Designing a minibinder against a TlpA family disulfide reductase

The target is a TlpA family protein disulfide reductase from Actinomycetota, and the sequence used may be just one domain of it.

Target sequence: MLKRSLILLFVLAACAGPAADAGDPSGAVRGDLPQISFEEFEAILTGLEKPAVVNVWASWCIPCRAEAPLLNAAFERYGDQVVFIGVDVQDTQAGAREFLDEFGLPFVHYFDPNRDIANKLGGFGVPNTFFFAPGGELINSHLGILDERTLALNIDELLNLSP

The site takes in the target's N-terminal helix, the stretch from Ser59 to Pro63, and nearby loops and helices. The binder is a helical protein of 84 residues.

Starting sequence: VDEFERKFESLKKNKGYSKPYLKKLKKLKNDPKFQKWIEEEIKNNPEEYKIFVKIYQKVYGFTKKEAERLMLLQYAEKYLQLNR

The predicted pose of the binder on its target:
């Protein structure tokens, strides 16, 4: 309860800015995305009791923009069972905020301008989506735009691995 | 309807990208500052360019020339974001 609430409360991510609103992870405080180390990111994944979908994106990426409505729909459908996380690479805070203002994606997004997180996850380019079992084991990844069927198949596999 | 345009419309099917912004990006293709920047960007990140060209060809069915045209638009957007 409390540790999951601390993740949801994202308020303690004040390291990304001044005191943030409870439950608003997308940068309502000055609009900045939080920036963390890969080690901190990995600790978040290994601490999860739910599977995770990690989407690596950039505001200038044409297929990332085209994919965003699909990710919104998936978050609406699966967000209670699957943790969605964005990783914004090779970008500016302003570009990232404008992207999120335009498309929504109301889950946590980390600022990763130098690909410190994304490079450790693997692969090059965006969009790139990683599917983690509970506890942080990488099950699959997908380079390029997702379609609804591919996303659903990967999420269904993750849910079959969940208790 | 131009085959490239049909494929591109399919790629942005969910309206993730506004037409006025696309027009702005297309105007940059002849800008000398952008042309210099894109040459340096490709030299410094050649794997990024190769990966996206491959994705546009293999996953989305563009010809190599079409994929390279789409890469110019994508680099134009990257330029605008990074050089505000």
């Amino acid at each position: 309860m409390l540790k999951r609430s601390l993740i949801l409360l994202f308020v303690l991510a004040a390291c990304a800015g001044p005191a943030a609103d409870a439950g608003d992870p997308s940068g309502a405080v000055r609009g900045d995305l939080p920036q963390i180390s890969f080690e901190e990111f990995e600790a978040i994944l290994t601490g999860l009791e739910k599977p995770a979908v990690v989407n690596v994106w950039a505001s200038w990426c044409i297929p990332c923009r085209a994919e965003a409505p699909l990710l919104n729909a998936a978050f609406e459908r699966y967000g209670d069972q699957v943790v969605f996380i964005g990783v914004d690479v090779q970008d500016t805070q302003a570009g990232a905020r404008e992207f999120l203002d335009e498309f929504g994606l109301p889950f946590v997004h980390y600022f990763d301008p130098n690909r410190d997180i994304a490079n450790k996850l693997g692969g090059f380019g965006v969009p790139n989506t990683f599917f983690f079992a509970p506890g942080g084991e990488l099950i699959n990844s997908h380079l390029g735009i997702l379609d609804e069927r591919t996303l659903a198949l990967n999420i269904d596999e993750l849910l079959n691995l969940s208790p | 309807v131009d085959e490239f345009e049909r494929k591109f419309e399919s790629l942005k099917k969910n309206k993730g990208y506004s037409k006025p912004y696309l027009k702005k990006l297309k105007k940059l293709k002849n800008d000398p500052k952008f042309q210099k920047w894109i040459e340096e960007e490709i030299k410094n990140n050649p794997e990024e360019y190769k990966i996206f060209v491959k994705i546009y060809q293999k996953v989305y069915g563009f010809t190599k020339k079409e994929a390279e045209r789409l890469m110019l638009l994508q680099y134009a957007e990257k330029y605008l974001q990074l050089n505000r």

All structures and binding outcomes here are predictions, with no experiments behind them. Each variant is built on the best design so far, the working design, and compared with it. The starting design has no reliable pose on the target, so its contacts are unknown.

We begin by changing the binder's glutamine 74 to leucine and arginine 84 to valine. In this variant, predicted recognition of the target is poorer. No dependable pose emerges to explain why.

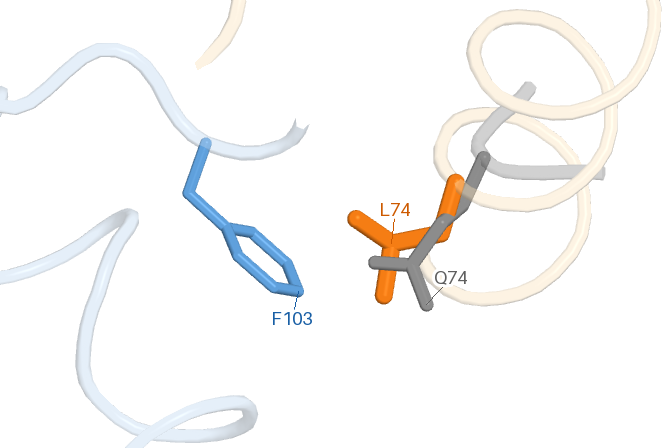
Glutamine 74 to leucine with target Phe103, showing the old side chain in gray, the new in orange and target residues in blue. Here and below, any dashes link polar atoms that lie close in one sampled model; the text goes by what most predictions agree on, which may be fewer bonds.

With glutamine 81, in the binder's fifth helix, changed to serine, binding is expected to be reduced. The binder's placement remains uncertain.

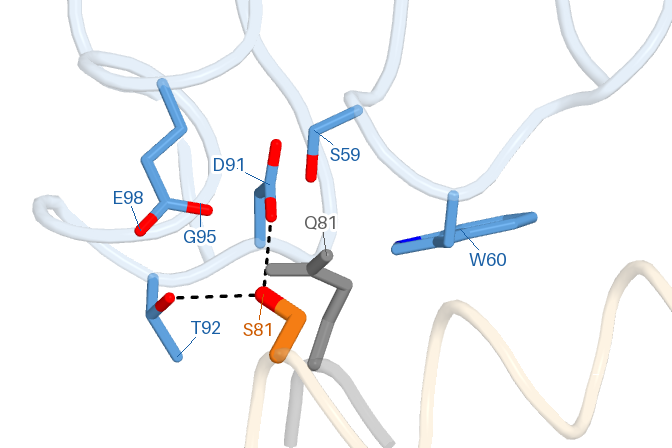
Glutamine 81 to serine, with target Trp60, Asp91 and Thr92.

Changing lysine 12 to isoleucine and glutamine 81 to methionine is predicted to make binding weaker. The extra hydrophobic surface brings no settled interface.

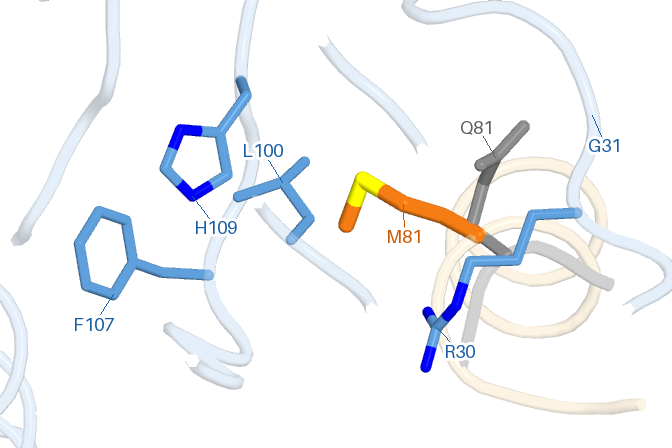
Glutamine 81 to methionine, with target Arg30, Leu100 and Phe107.

Isoleucine 51 to leucine, in the fourth helix, comes with leucine 70 to glutamate, in the fifth. The pair weakens modelled binding, again without trustworthy contacts to interpret.

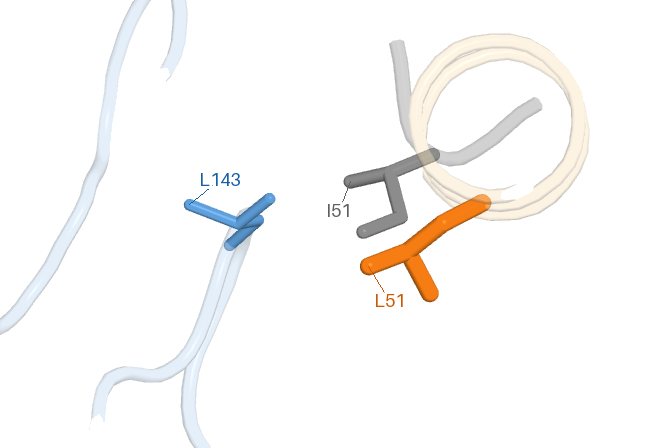
Isoleucine 51 to leucine, with target Leu143.

In the variant combining asparagine 14 to leucine with leucine 82 to asparagine, computed recognition is poorer. The pose stays unresolved.

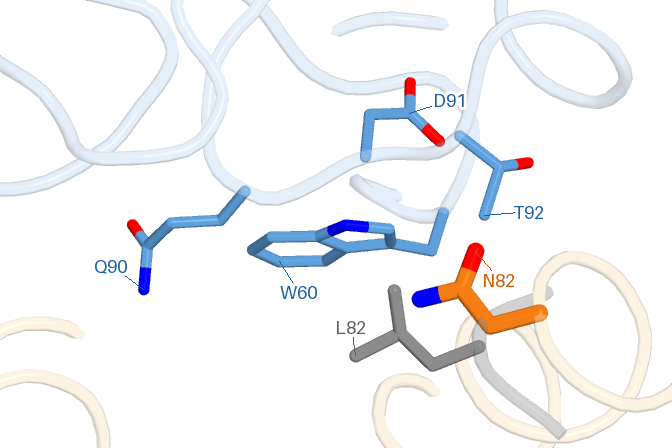
Leucine 82 to asparagine, with target Trp60, Gln90 and Asp91.

With glutamine 74 to glycine and lysine 78 to phenylalanine applied, predicted binding is reduced. Glycine can destabilize a helix, but no reliable pose supports that explanation here.

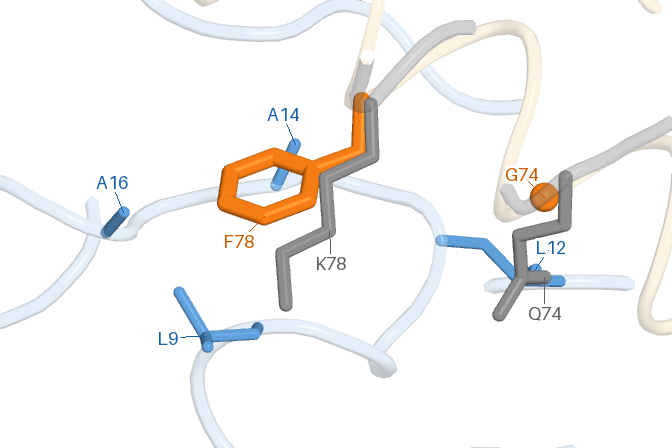
Glutamine 74 to glycine and lysine 78 to phenylalanine, with target Leu9 and Leu12.

Lysine 15 to glutamate reverses a loop charge, while leucine 70 to glutamine makes a helix position polar. Together they are expected to make binding weaker, and the placement is still unclear.

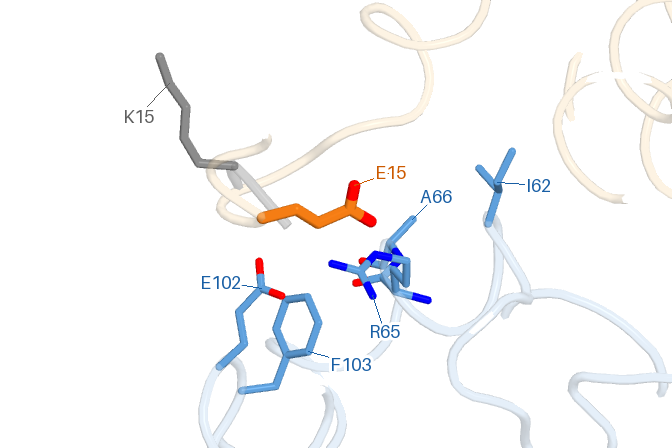
Lysine 15 to glutamate, with target Arg65 and Glu102.

Glutamine 74 to valine, on its own, lowers predicted binding. Valine is a poor helix former and has no amide for hydrogen bonding, though any reason is a guess without a pose.

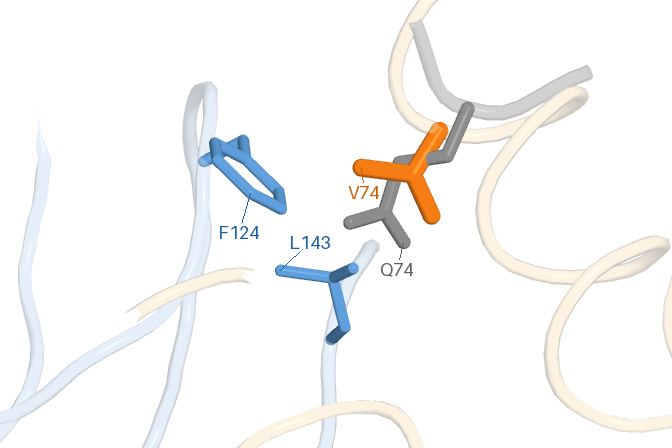
Glutamine 74 to valine, with target Phe124 and Leu143.

In the variant with tyrosine 21 to glutamine and glutamine 74 to isoleucine, modelled recognition is poorer. No convincing interface appears, and the starting sequence remains the working design.

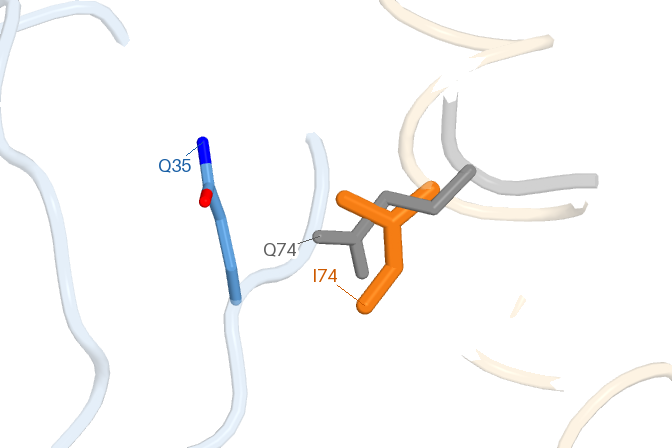
Glutamine 74 to isoleucine, with target Gln35.

Next come phenylalanine 8 to leucine, in the first helix, and phenylalanine 52 to tyrosine, in the fourth. With both applied, predicted binding is greatly enhanced, and the binder takes a well-defined pose. Its Leu8 rests against target Leu12, while its Tyr52 lies against target Gly125 and Val126 and hydrogen bonds to the backbone of Val126 and Pro127. Loops often leave backbone groups unpaired, so the new hydroxyl plausibly anchors the binder, although the two mutations share the credit. This becomes the working design.

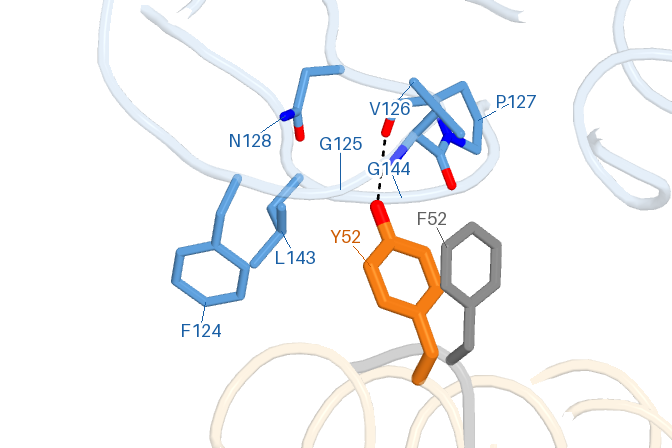
Phenylalanine 52 to tyrosine, with the target loop from Phe124 to Asn128.

The following variant returns tyrosine 52 to phenylalanine, removing that hydroxyl, and changes leucine 82, which touches target Asp91, to tyrosine. Binding is predicted to be much weaker, and the defined pose is lost. That fits an anchoring role for Tyr52, but the larger residue at 82 could also be responsible.

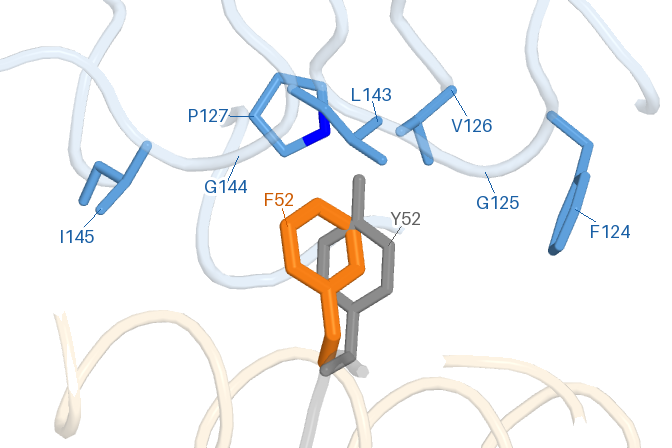
Tyrosine 52 to phenylalanine, with target Gly125, Val126 and Pro127.

The binder's Tyr60 sits in the fourth helix against target Ile145. Tyrosine 60 to phenylalanine makes modelled binding stronger and is kept. The ring now meets target Pro63 as well, and these nonpolar neighbours probably suit it better without a hydroxyl. Elsewhere, binder Gln74 moves from target Trp60 to Ile62, binder Leu11 loses touch with Ile62, and binder Lys12 no longer lies near the like charge of target Arg65, which may also help.

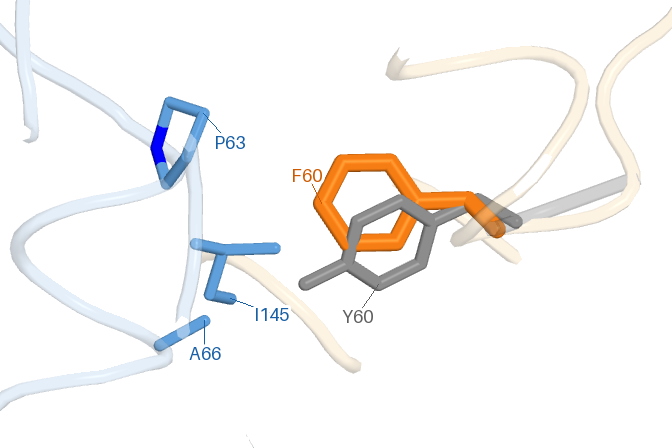
Tyrosine 60 to phenylalanine, with target Pro63, Ala66 and Ile145.

Tryptophan 37 to phenylalanine alters a third-helix residue with no consistent target contact, and leucine 70 to phenylalanine alters one touching target Ile62. In this variant, predicted recognition is improved, and both are carried forward. Phe37 still has no regular partner, but Phe70 covers target Ile62 and Pro63, so fuller burial of that hydrophobic patch is a plausible, though not isolated, cause. Binder Lys15 also gains a salt bridge to target Glu102, while binder Leu8 and Lys12 lose contacts with target Ile62 and Arg65, respectively.

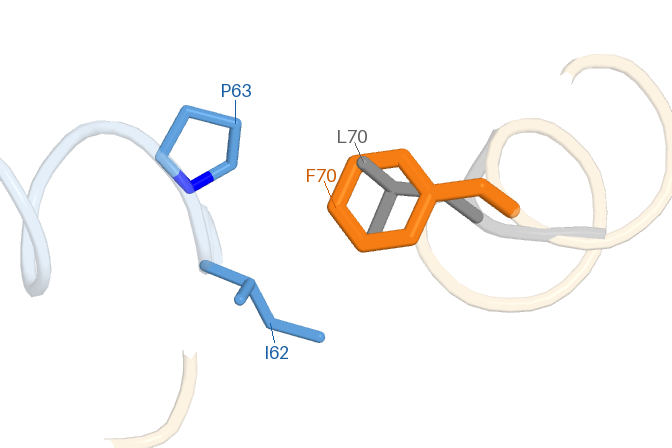
Leucine 70 to phenylalanine, with target Ile62 and Pro63.

The binder's Glu48 lies against target Phe124 and Gly125, and its terminal Arg84 forms a salt bridge with target Glu98. With glutamate 48 to asparagine and arginine 84 to lysine applied, expected binding is sharply reduced. No reliable pose remains. Both side chains are shorter and may fail to reach their partners, but their effects cannot be separated.

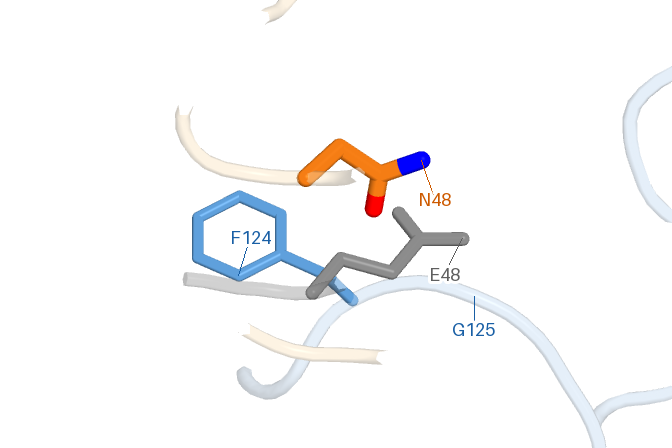
Glutamate 48 to asparagine, with target Phe124 and Gly125.

Asparagine 14 to glycine changes a loop residue with no lasting target contact, and isoleucine 51 to valine trims one touching target Phe124. The pair is predicted to make binding tighter and joins the working design. Val51 still meets Phe124, and Gly14 finds no steady partner. The pose shifts, however: binder Glu5 now touches target Leu12 and hydrogen bonds to the backbone of Ala13, and binder Leu8 meets target Cys15. A more flexible loop or the smaller side chain may let the first helix settle there.

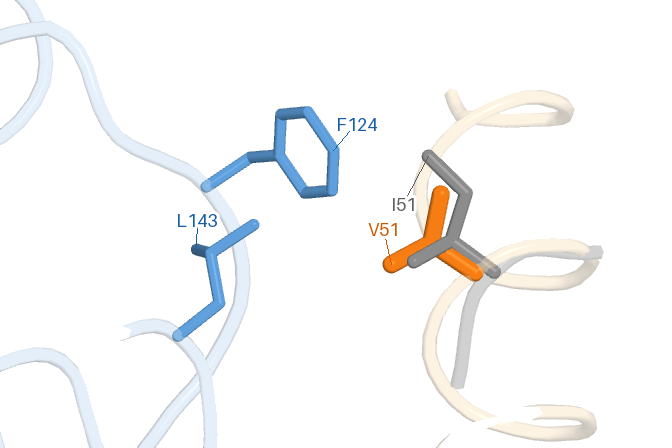
Isoleucine 51 to valine, with target Phe124 and Leu143.

Leucine 8 to proline replaces the residue touching target Cys15, and leucine 82 to methionine the one beside target Asp91. This makes computed binding weaker. Met82 adds a contact with target Gln90, but Pro8 has no stable partner, and the shifted pose loses the binder's Glu5 contacts and Lys15 salt bridge. Proline lacks the backbone NH a helix needs, making it the likelier culprit.

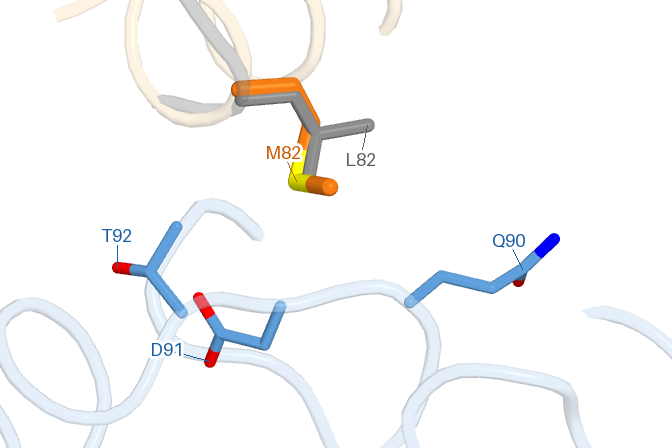
Leucine 82 to methionine, with target Gln90, Asp91 and Thr92.

The binder's Arg69, in the fifth helix, lies against target Leu8 and hydrogen bonds to the backbone of Leu8 and Val11. In the arginine 69 to valine variant, predicted recognition is far poorer. Valine makes no sustained contact, the pose moves, and binder Glu5 and Leu8 lose their hold on target Leu12, Ala13 and Cys15. Arginine's reach and hydrogen-bond donors apparently secure this end of the target, and valine offers neither.

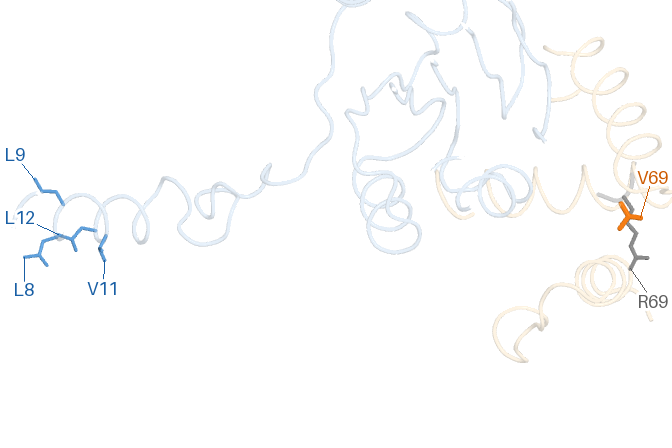
Arginine 69 to valine, with target Leu8, Leu9, Val11 and Leu12.

The binder's Glu77 rests on target Trp60. With glutamate 77 to aspartate applied, modelled binding is reduced. Asp77 still touches Trp60, but the pose shifts: binder Lys13 meets target Arg65, Ala66 and Pro69, while the same Glu5 and Leu8 contacts disappear. Since the charge is unchanged, the shorter reach or aspartate's lower helix propensity may be the cause.

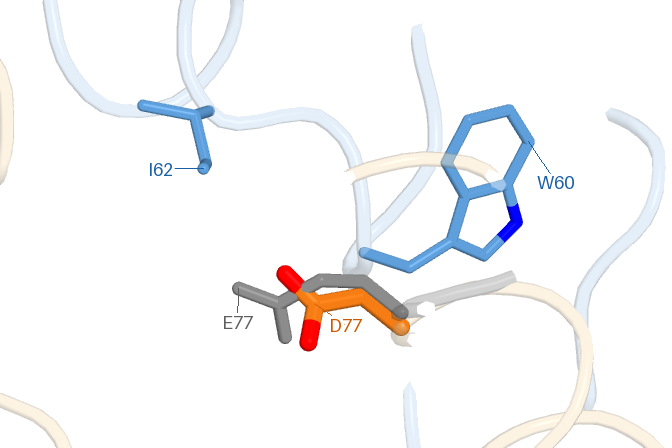
Glutamate 77 to aspartate, with target Trp60 and Ile62.

The best design overall carries Leu8, Gly14, Phe37, Val51, Tyr52, Phe60 and Phe70. It has a confidently modelled interface and is predicted to bind far better than the start.

Final sequence: VDEFERKLESLKKGKGYSKPYLKKLKKLKNDPKFQKFIEEEIKNNPEEYKVYVKIYQKVFGFTKKEAERFMLLQYAEKYLQLNR

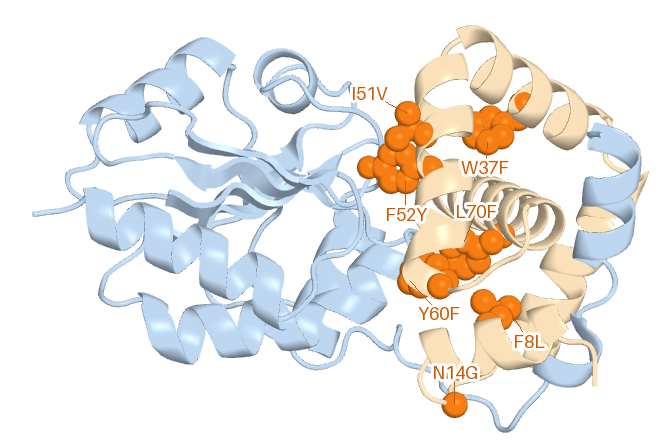
The final complex, with the target pale blue, the binder pale orange and the mutated side chains as orange spheres.

For this target, the predictions favor hydrogen bonds to backbone combined with nonpolar packing. Binder position 52 appears to want tyrosine, which in the final model bonds to the backbone of target Phe124 and Pro127, with binder Glu48 and Val51 alongside. Position 69 wants a long donor such as arginine for the backbone of target Leu8 and Val11. Phenylalanines at binder positions 60 and 70 suit the hydrophobic patch of target Ile62, Pro63 and Ile145. Binder Glu5 and Leu8 hold the target's Leu12 to Cys15 stretch, Glu77 meets target Trp60, and Lys15 and Arg84 pair with target Glu102 and Glu98.

The predictions argue against valine at binder position 69, aspartate at 77 and a hydroxyl on the ring at 60. Proline at 8, losing the hydroxyl at 52 and shortening 48 or 84 also look risky, though each was tested only alongside another mutation.